Mutations in an antibody Fv directed at a yeast cytochrome b5 heme-binding domain

A tryptophan set in a helix marks the site studied here on a cytochrome b5 heme-binding domain-containing protein from Saccharomycetales. The site also includes charged helical residues and loops bearing aromatic side chains. The binder is an antibody Fv. All structures and outcomes here are computed predictions, not laboratory measurements.

Target sequence: MPDSIVITDDPISLGSNSSKDDEEPVLEGKFTPKTLYKFNGFDTEKIYIGVKGKVYDVSKGRNFYGPSGPYSNFAGHDASRGLALNSFDLECVRSFDEPLDPLDDLTREQQASLDGWEEMFKEKYPCIGTLVNEDDL

Starting design: VH: QVQLQESGPGLVKPSQTLSLTCSFSGFSRSASNAAVGWIRQPSGKGLEWLAHIFFNDVKFYNPSLKSRLTISKDTSKNQVSLKITSVTAADTAVYFCARSFFATFIFESWGQGTLVTVSS VL: DIQMTQSTSSLSASVGDRVTITCRASQSDVPLVNWYQQKPGKAVKLLIYWTKRLQSGVPSRFSGSGSGTDYTLTISSLQQEDFATYFCQQDNSNPVTFGQGTKLEIK

In silico complex, binder last:
Amino acid sequence: MPDSIVITDDPISLGSNSSKDDEEPVLEGKFTPKTLYKFNGFDTEKIYIGVKGKVYDVSKGRNFYGPSGPYSNFAGHDASRGLALNSFDLECVRSFDEPLDPLDDLTREQQASLDGWEEMFKEKYPCIGTLVNEDDL
Amino acid sequence: QVQLQESGPGLVKPSQTLSLTCSFSGFSRSASNAAVGWIRQPSGKGLEWLAHIFFNDVKFYNPSLKSRLTISKDTSKNQVSLKITSVTAADTAVYFCARSFFATFIFESWGQGTLVTVSS
Amino acid sequence: DIQMTQSTSSLSASVGDRVTITCRASQSDVPLVNWYQQKPGKAVKLLIYWTKRLQSGVPSRFSGSGSGTDYTLTISSLQQEDFATYFCQQDNSNPVTFGQGTKLEIK
């Protein structure tokens, strides 16, 4: 949109974590790139992101990950490579009809970056499932 | 390393518009690839976040000040600017720009600050 | 708005002391807090992000902890260069907010 400078006065969504809970949630769902893709805040209200084979509900971060947010490229996708590289480039995110990025070429520093982001996602957002290839269902 | 430098008028009269500029050095593409916030500190007081701009021109404003604030970037000059309209003595403060880390409001690099006094 | 409260505005301490600075959030769903150091005439410096992760180049005597509403910055053995003002910050909601600051002074 030619006038797409987005000015939002919505607060950054408050996390739903009232206290840290060391209990791991039971992972109840398996997602594939195709089933994850629709959770992009546009096709559905929910916004889900893949990080290191897990799926996080980032809907409370709509200002960042929603269709008008600066990181909308990650919404409905495996964000792992983008987070490892700290990059929003489209090449960091695979299409929904491609196999998941195996991430087998990350440097030690890029892996450490991704691990740090995973810790942040575990703290801030609910983990709601795992992300697998269709052939692994 | 990327360094940030604030530039401002020093003295502004009440009701005028305060214009601030954040300049980057060290990397010629820093403003075009940076997420930058503005934070101010009145004398002897705490820090107040004002506005933030991301590399793709998405902007966030402190809701209490949103009607008076405009943040923008000029990639050809490697600069980010903040304007505050209708200033009063309450706008007297040291103004900082700061680069935030990737997809966050973690302010990893700060400028030295520039003092702006609003006085008749 | 989420308010961040640093109840102690000033602390006196000696070199070698263990110092703890506290920060309280007005809402219990502030999951992550950042810490900054400010010295007169110098740029503000990030110390700790995401509650407990040490920023590159920051000495290991600095550490952070906390969850829910209560967060702390700890300096395990105070050095001369650590006398400064320390701010906590939440980045979870708009507006981004800082604590009022805690000034750490030489006893």

Binder residues carry H: for the heavy chain or L: for the light chain, and target residues carry no prefix. Numbering runs sequentially along each chain rather than following an antibody scheme. Each variant is built on, and compared with, the best design so far, called the incumbent.

In the starting model, CDR-H3 covers the tryptophan, W117, and reaches Y71, F74 and the loop from N86 to F88. CDR-H2 lies against N63, F64, P70, Y71 and F88, while the light chain meets the helical stretch from G116 to K124.

H:F55I is predicted to make little difference to binding. Isoleucine rests against F88 as phenylalanine does, which suggests that this contact does not need an aromatic ring. The pose shifts, bringing L:L32 against K124 and L:K52 into a salt bridge with E123, without net benefit. The starting design remains the incumbent.

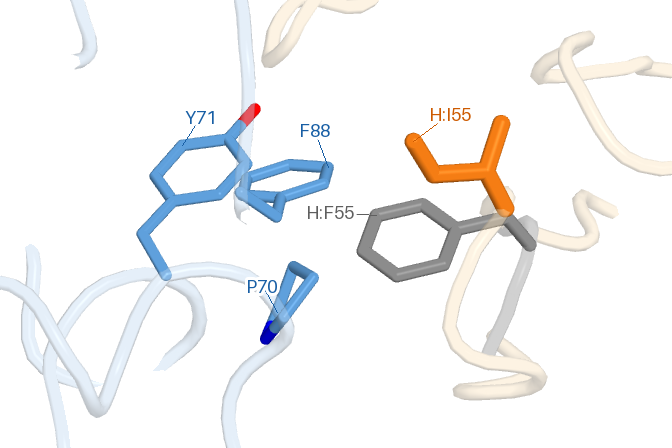
H:F55I beside P70, Y71 and F88, with the old side chain in gray, the new one in orange and target residues in blue. Throughout, dashed lines are the polar contacts of just the one model drawn; the text goes by what most predictions agree on, which may be fewer bonds.

After H:D57L and H:F102V, the binder is predicted to hold the target far more loosely than the incumbent does. Position H:57 makes no stable contact in either form. H:F102 nestles among F74, N86, S87, F88 and W117, with its backbone hydrogen-bonded to Y71. In a shifted pose, valine touches Y71, N86 and F88 but loses that bond and the reach to F74, S87 and W117. An underfilled pocket is the likely cause, although the mutations are not tested separately. Neither is kept.

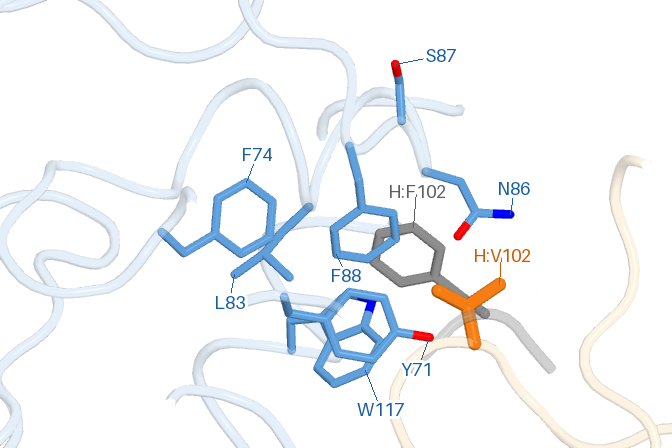
H:F102V among target residues Y71, F74, N86, F88 and W117.

For H:F54I, H:K59F and H:F102L together, the computed verdict is strongly unfavorable. In the incumbent, H:F54 lies against F64, P70 and Y71, H:F102 occupies its pocket, and H:K59 only grazes I5. The variant cannot be placed reliably on the target, so its contacts are unknown. Removing both aromatic rings plausibly costs too much packing, and the incumbent stands.

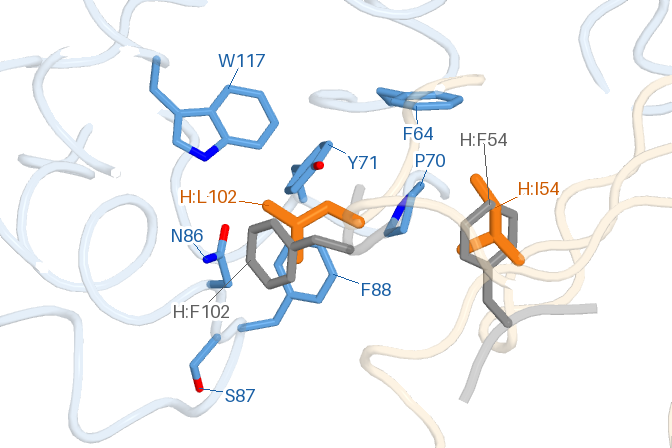
H:F102L and H:F54I with target residues F64, P70, Y71, F88 and W117.

Relative to the incumbent, the variant with H:V58A, L:S93N and L:N94F is expected to bind about equally well. Alanine preserves valine's contact with P70. Position L:93 stays out of steady contact, and L:F94 gives up a faint touch on T8. As the pose moves, the H:T104 backbone gains a hydrogen bond to Y71, while H:F54 leaves F64 and H:N56 loses its bond to P70. These changes may offset one another, and none of the mutations is retained.

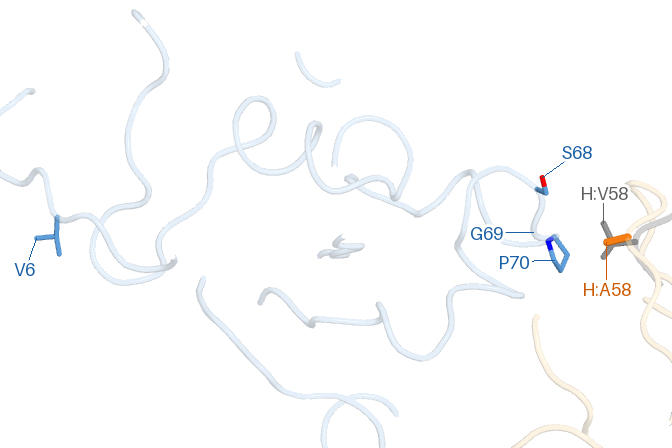
H:V58A near target residues S68, G69 and P70.

With H:F60Y and L:D91S, binding is expected to fall sharply. The ring at H:60 moves from N63 to F64, and L:91 trades a marginal contact with K124 for a hydrogen bond from its backbone to S13. The altered pose separates H:F54 from Y71 and breaks the bond between H:N56 and P70. A poorer fit on that loop may contribute, but the loss cannot be assigned to either mutation, and both are dropped.

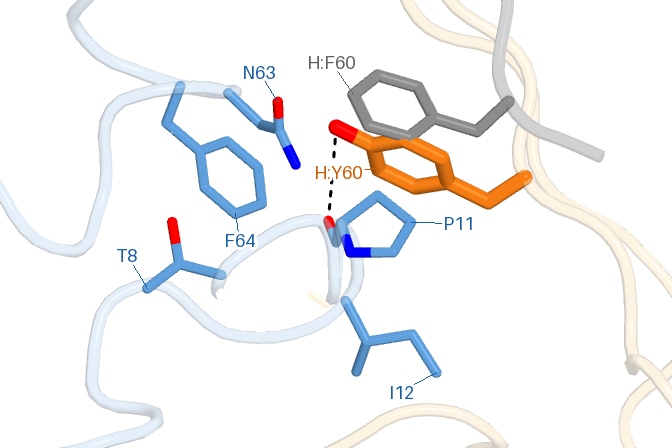
H:F60Y with target residues T8, P11, I12, N63 and F64.

L:N94L alone is a predicted improvement. Asparagine brushes T8, whereas leucine, in a shifted pose, brushes N63. A nonpolar side chain may settle more easily at this edge of the site, but such light contacts do not establish a cause. This variant becomes the incumbent.

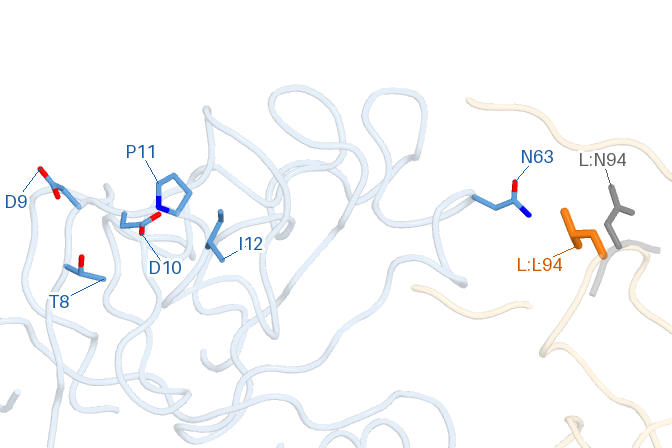
L:N94L near target residues T8 to I12 and N63.

After L:W50Q, the modelled hold on the target is much weaker than the incumbent's. Tryptophan spans G116, W117 and M120, while glutamine reaches only M120. CDR-H3 also suffers, as H:F101 loses N86 and W117 and H:F102 loses S87. A new salt bridge from L:K52 to E123 does not compensate. The broad indole appears to cover this nonpolar helix face in a way that a flexible amide cannot, and L:W50 stays.

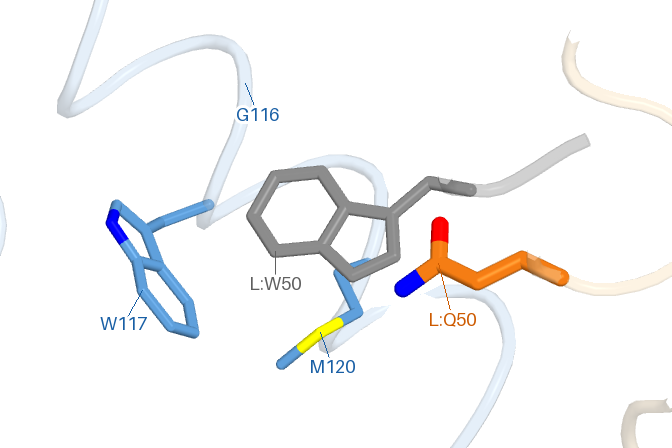
L:W50Q against target residues G116, W117 and M120.

For H:R29L, H:F105N and L:P31V, the predicted verdict is favorable. Position H:29 has no lasting contact before or after, H:N105 retains only a trace of the packing against F64, and valine replaces proline against K124. The notable gain lies elsewhere: H:S32 now meets F88 and hydrogen-bonds to the backbone of F88 and D89, although L:W50 loses G116. A better seated CDR-H1 may explain the result, with no single mutation shown to be responsible. All three enter the incumbent.

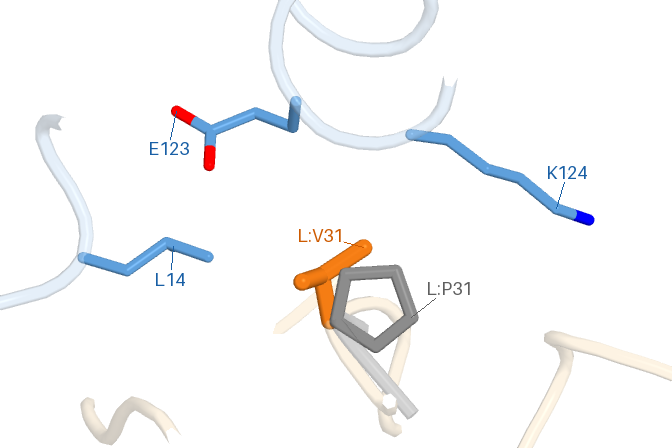
L:P31V near target residues L14, E123 and K124, with the old binder laid onto the new pose.

Relative to this incumbent, H:S32M is predicted to bind less well. Serine bonds to the backbone of F88 and D89 and to the D89 side chain. Methionine instead lies against Y71, N86, S87 and F88 and bonds to Y71 through its own backbone. The added packing apparently cannot replace what a small hydroxyl offers this loop, so serine is retained.

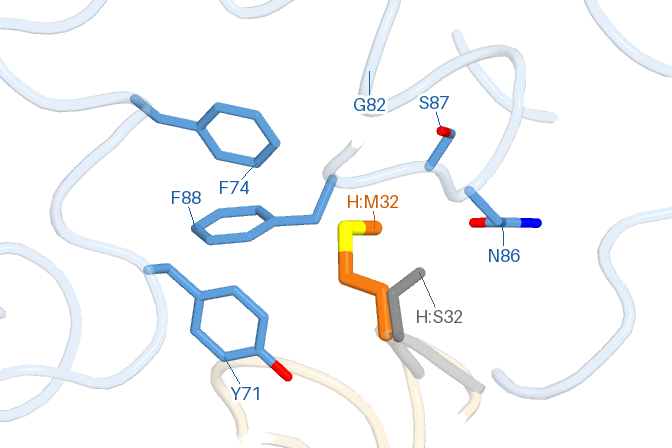
H:S32M with target residues Y71, N86, S87 and F88, with the old binder laid onto the new pose.

With H:N56L, binding is expected to decrease. Asparagine rests on P70 and hydrogen-bonds to its backbone, whereas leucine has no side-chain donor and merely skims P70 and F88. H:S32 also loses its bonds to D89, and the backbone bond to Y71 passes from H:A103 to H:F102. The amide probably helps hold the heavy-chain loops in register, and the incumbent is unchanged.

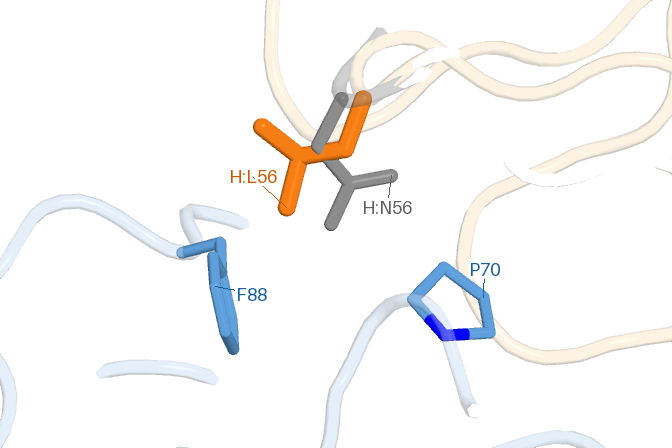
H:N56L beside target residues P70 and F88.

L:D91N is a predicted impairment. Both side chains make only glancing contact with K124, so the contacts do not explain the difference. The mutation removes a negative charge while preserving shape, which could weaken a longer-range attraction to the lysine. Aspartate stays.

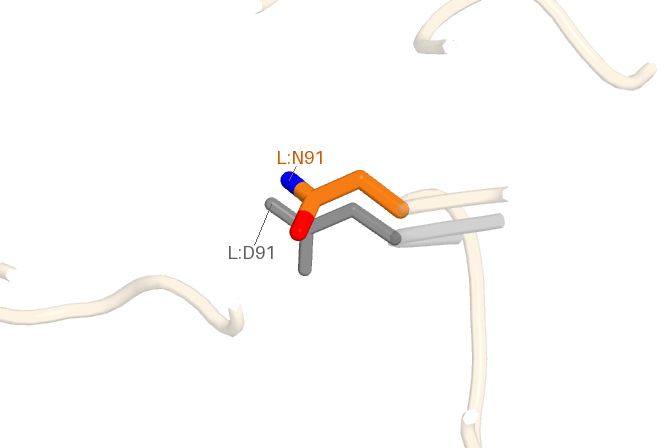
L:D91N, with no target residue close enough to be drawn.

After H:V58A, L:N92D and L:L94Y, the binder is predicted to hold on about as tightly as the incumbent does. Alanine keeps P70 but loses G69. The hydrogen bond from L:92 to K124 survives, as expected for one made by the binder's backbone. Tyrosine at L:94 keeps the contact that leucine now makes with N63 and adds F64, while H:F60 loses F64. Packing seems to be redistributed without gain, and the variant is set aside.

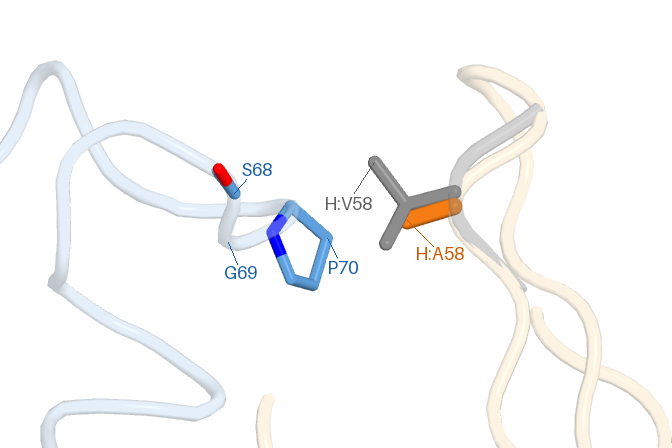
H:V58A beside target residues S68, G69 and P70.

For H:N33L, L:D29W and L:L94T, the computed verdict is heavily unfavorable. H:N33 scarcely reaches N86, but leucine inserts among Y71, L83, N86 and F88, with a backbone bond to Y71. The pose changes: H:F102 picks up Y65, L83 and F121, and H:S32 loses its bonds to the backbone of F88 and D89. Position L:29 remains without a stable partner, and threonine at L:94 has less contact with N63. Crowding by H:L33 is a plausible cause, though it is not isolated. None of these mutations is kept.

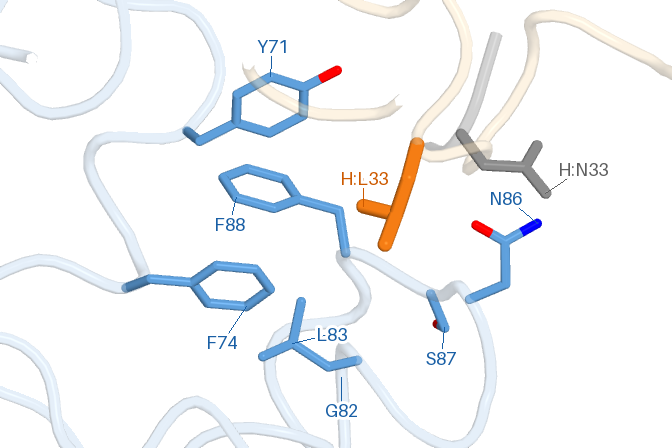
H:N33L among target residues Y71, F74, L83, N86 and F88.

Relative to the incumbent, H:F60Q with H:S100V is predicted to bind better. H:F60 lies across N63, F64 and P70, and glutamine exchanges that packing for a hydrogen bond to the N63 backbone. Position H:100 has no steady target contact as either residue. Elsewhere, H:S32 gains a bond to S87 and H:A103 reaches W117, while H:N56 stops packing against P70. The benefit could come from the new polar contact, from valine shaping CDR-H3, or from both. The pair is carried forward.

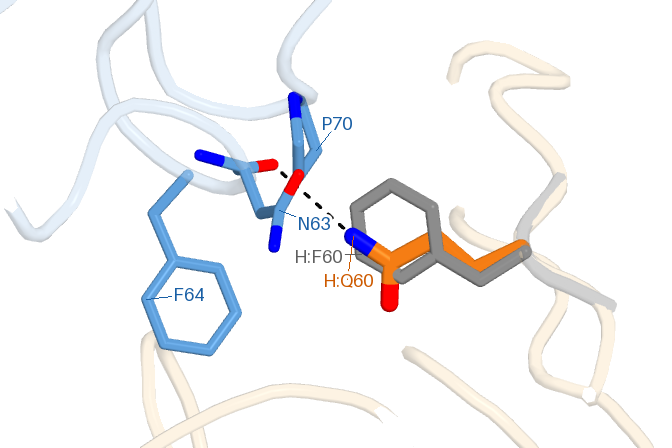
H:F60Q with target residues N63, F64 and P70.

With H:F55P, binding is expected to stay level with the incumbent. Proline maintains the contact with F88, as isoleucine does, again suggesting tolerance of different nonpolar shapes. H:N33 gains packing against N86 and H:N56 against F88, while H:S32 loses part of its hold on D89 and H:F54 leaves F64. The mutation is not adopted.

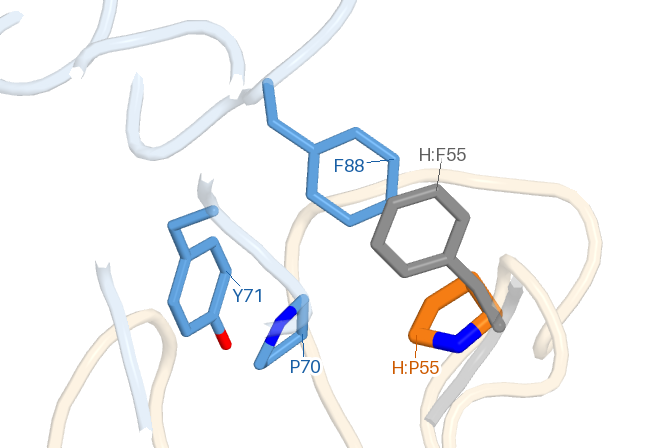
H:F55P beside target residues P70, Y71 and F88.

The best design overall combines H:R29L, H:F60Q, H:S100V, H:F105N, L:P31V and L:N94L. It is predicted to bind far better than the start, and its interface is modelled with confidence.

Final design: VH: QVQLQESGPGLVKPSQTLSLTCSFSGFSLSASNAAVGWIRQPSGKGLEWLAHIFFNDVKQYNPSLKSRLTISKDTSKNQVSLKITSVTAADTAVYFCARVFFATNIFESWGQGTLVTVSS VL: DIQMTQSTSSLSASVGDRVTITCRASQSDVVLVNWYQQKPGKAVKLLIYWTKRLQSGVPSRFSGSGSGTDYTLTISSLQQEDFATYFCQQDNSLPVTFGQGTKLEIK

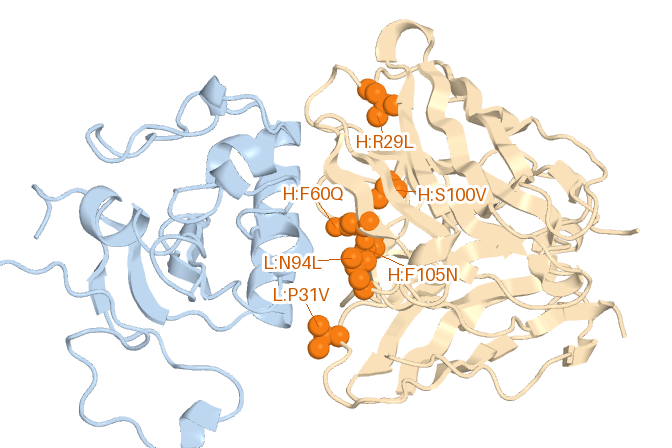
The whole final complex, with the target in pale blue, the binder in pale orange and side chains that differ from the start as orange spheres.

The predictions favor large aromatic side chains at the center of this site. Tryptophan at L:50 covers W117 and M120, and phenylalanine at H:102 fills the pocket lined by Y71, F74, L83, F88 and W117. Phenylalanine at H:54 bridges F64, P70 and Y71, although the evidence for both heavy-chain rings comes from combined mutations. Around this center, the predictions favor polar side chains that bond to the target's backbone: serine at H:32 for F88 and D89, asparagine at H:56 for P70 and, less certainly, glutamine at H:60 for N63. Leucine is preferred to asparagine at L:94, and aspartate to asparagine at L:91. L:K52 and L:R53 pair with E119 in the final model but are not varied.

Positions H:55 and H:58 appear to tolerate smaller nonpolar residues. The predictions argue against shrinking the central aromatics, neutralizing L:D91, or placing bulky nonpolar side chains at H:32, H:56 and possibly H:33, even where they touch more of the target.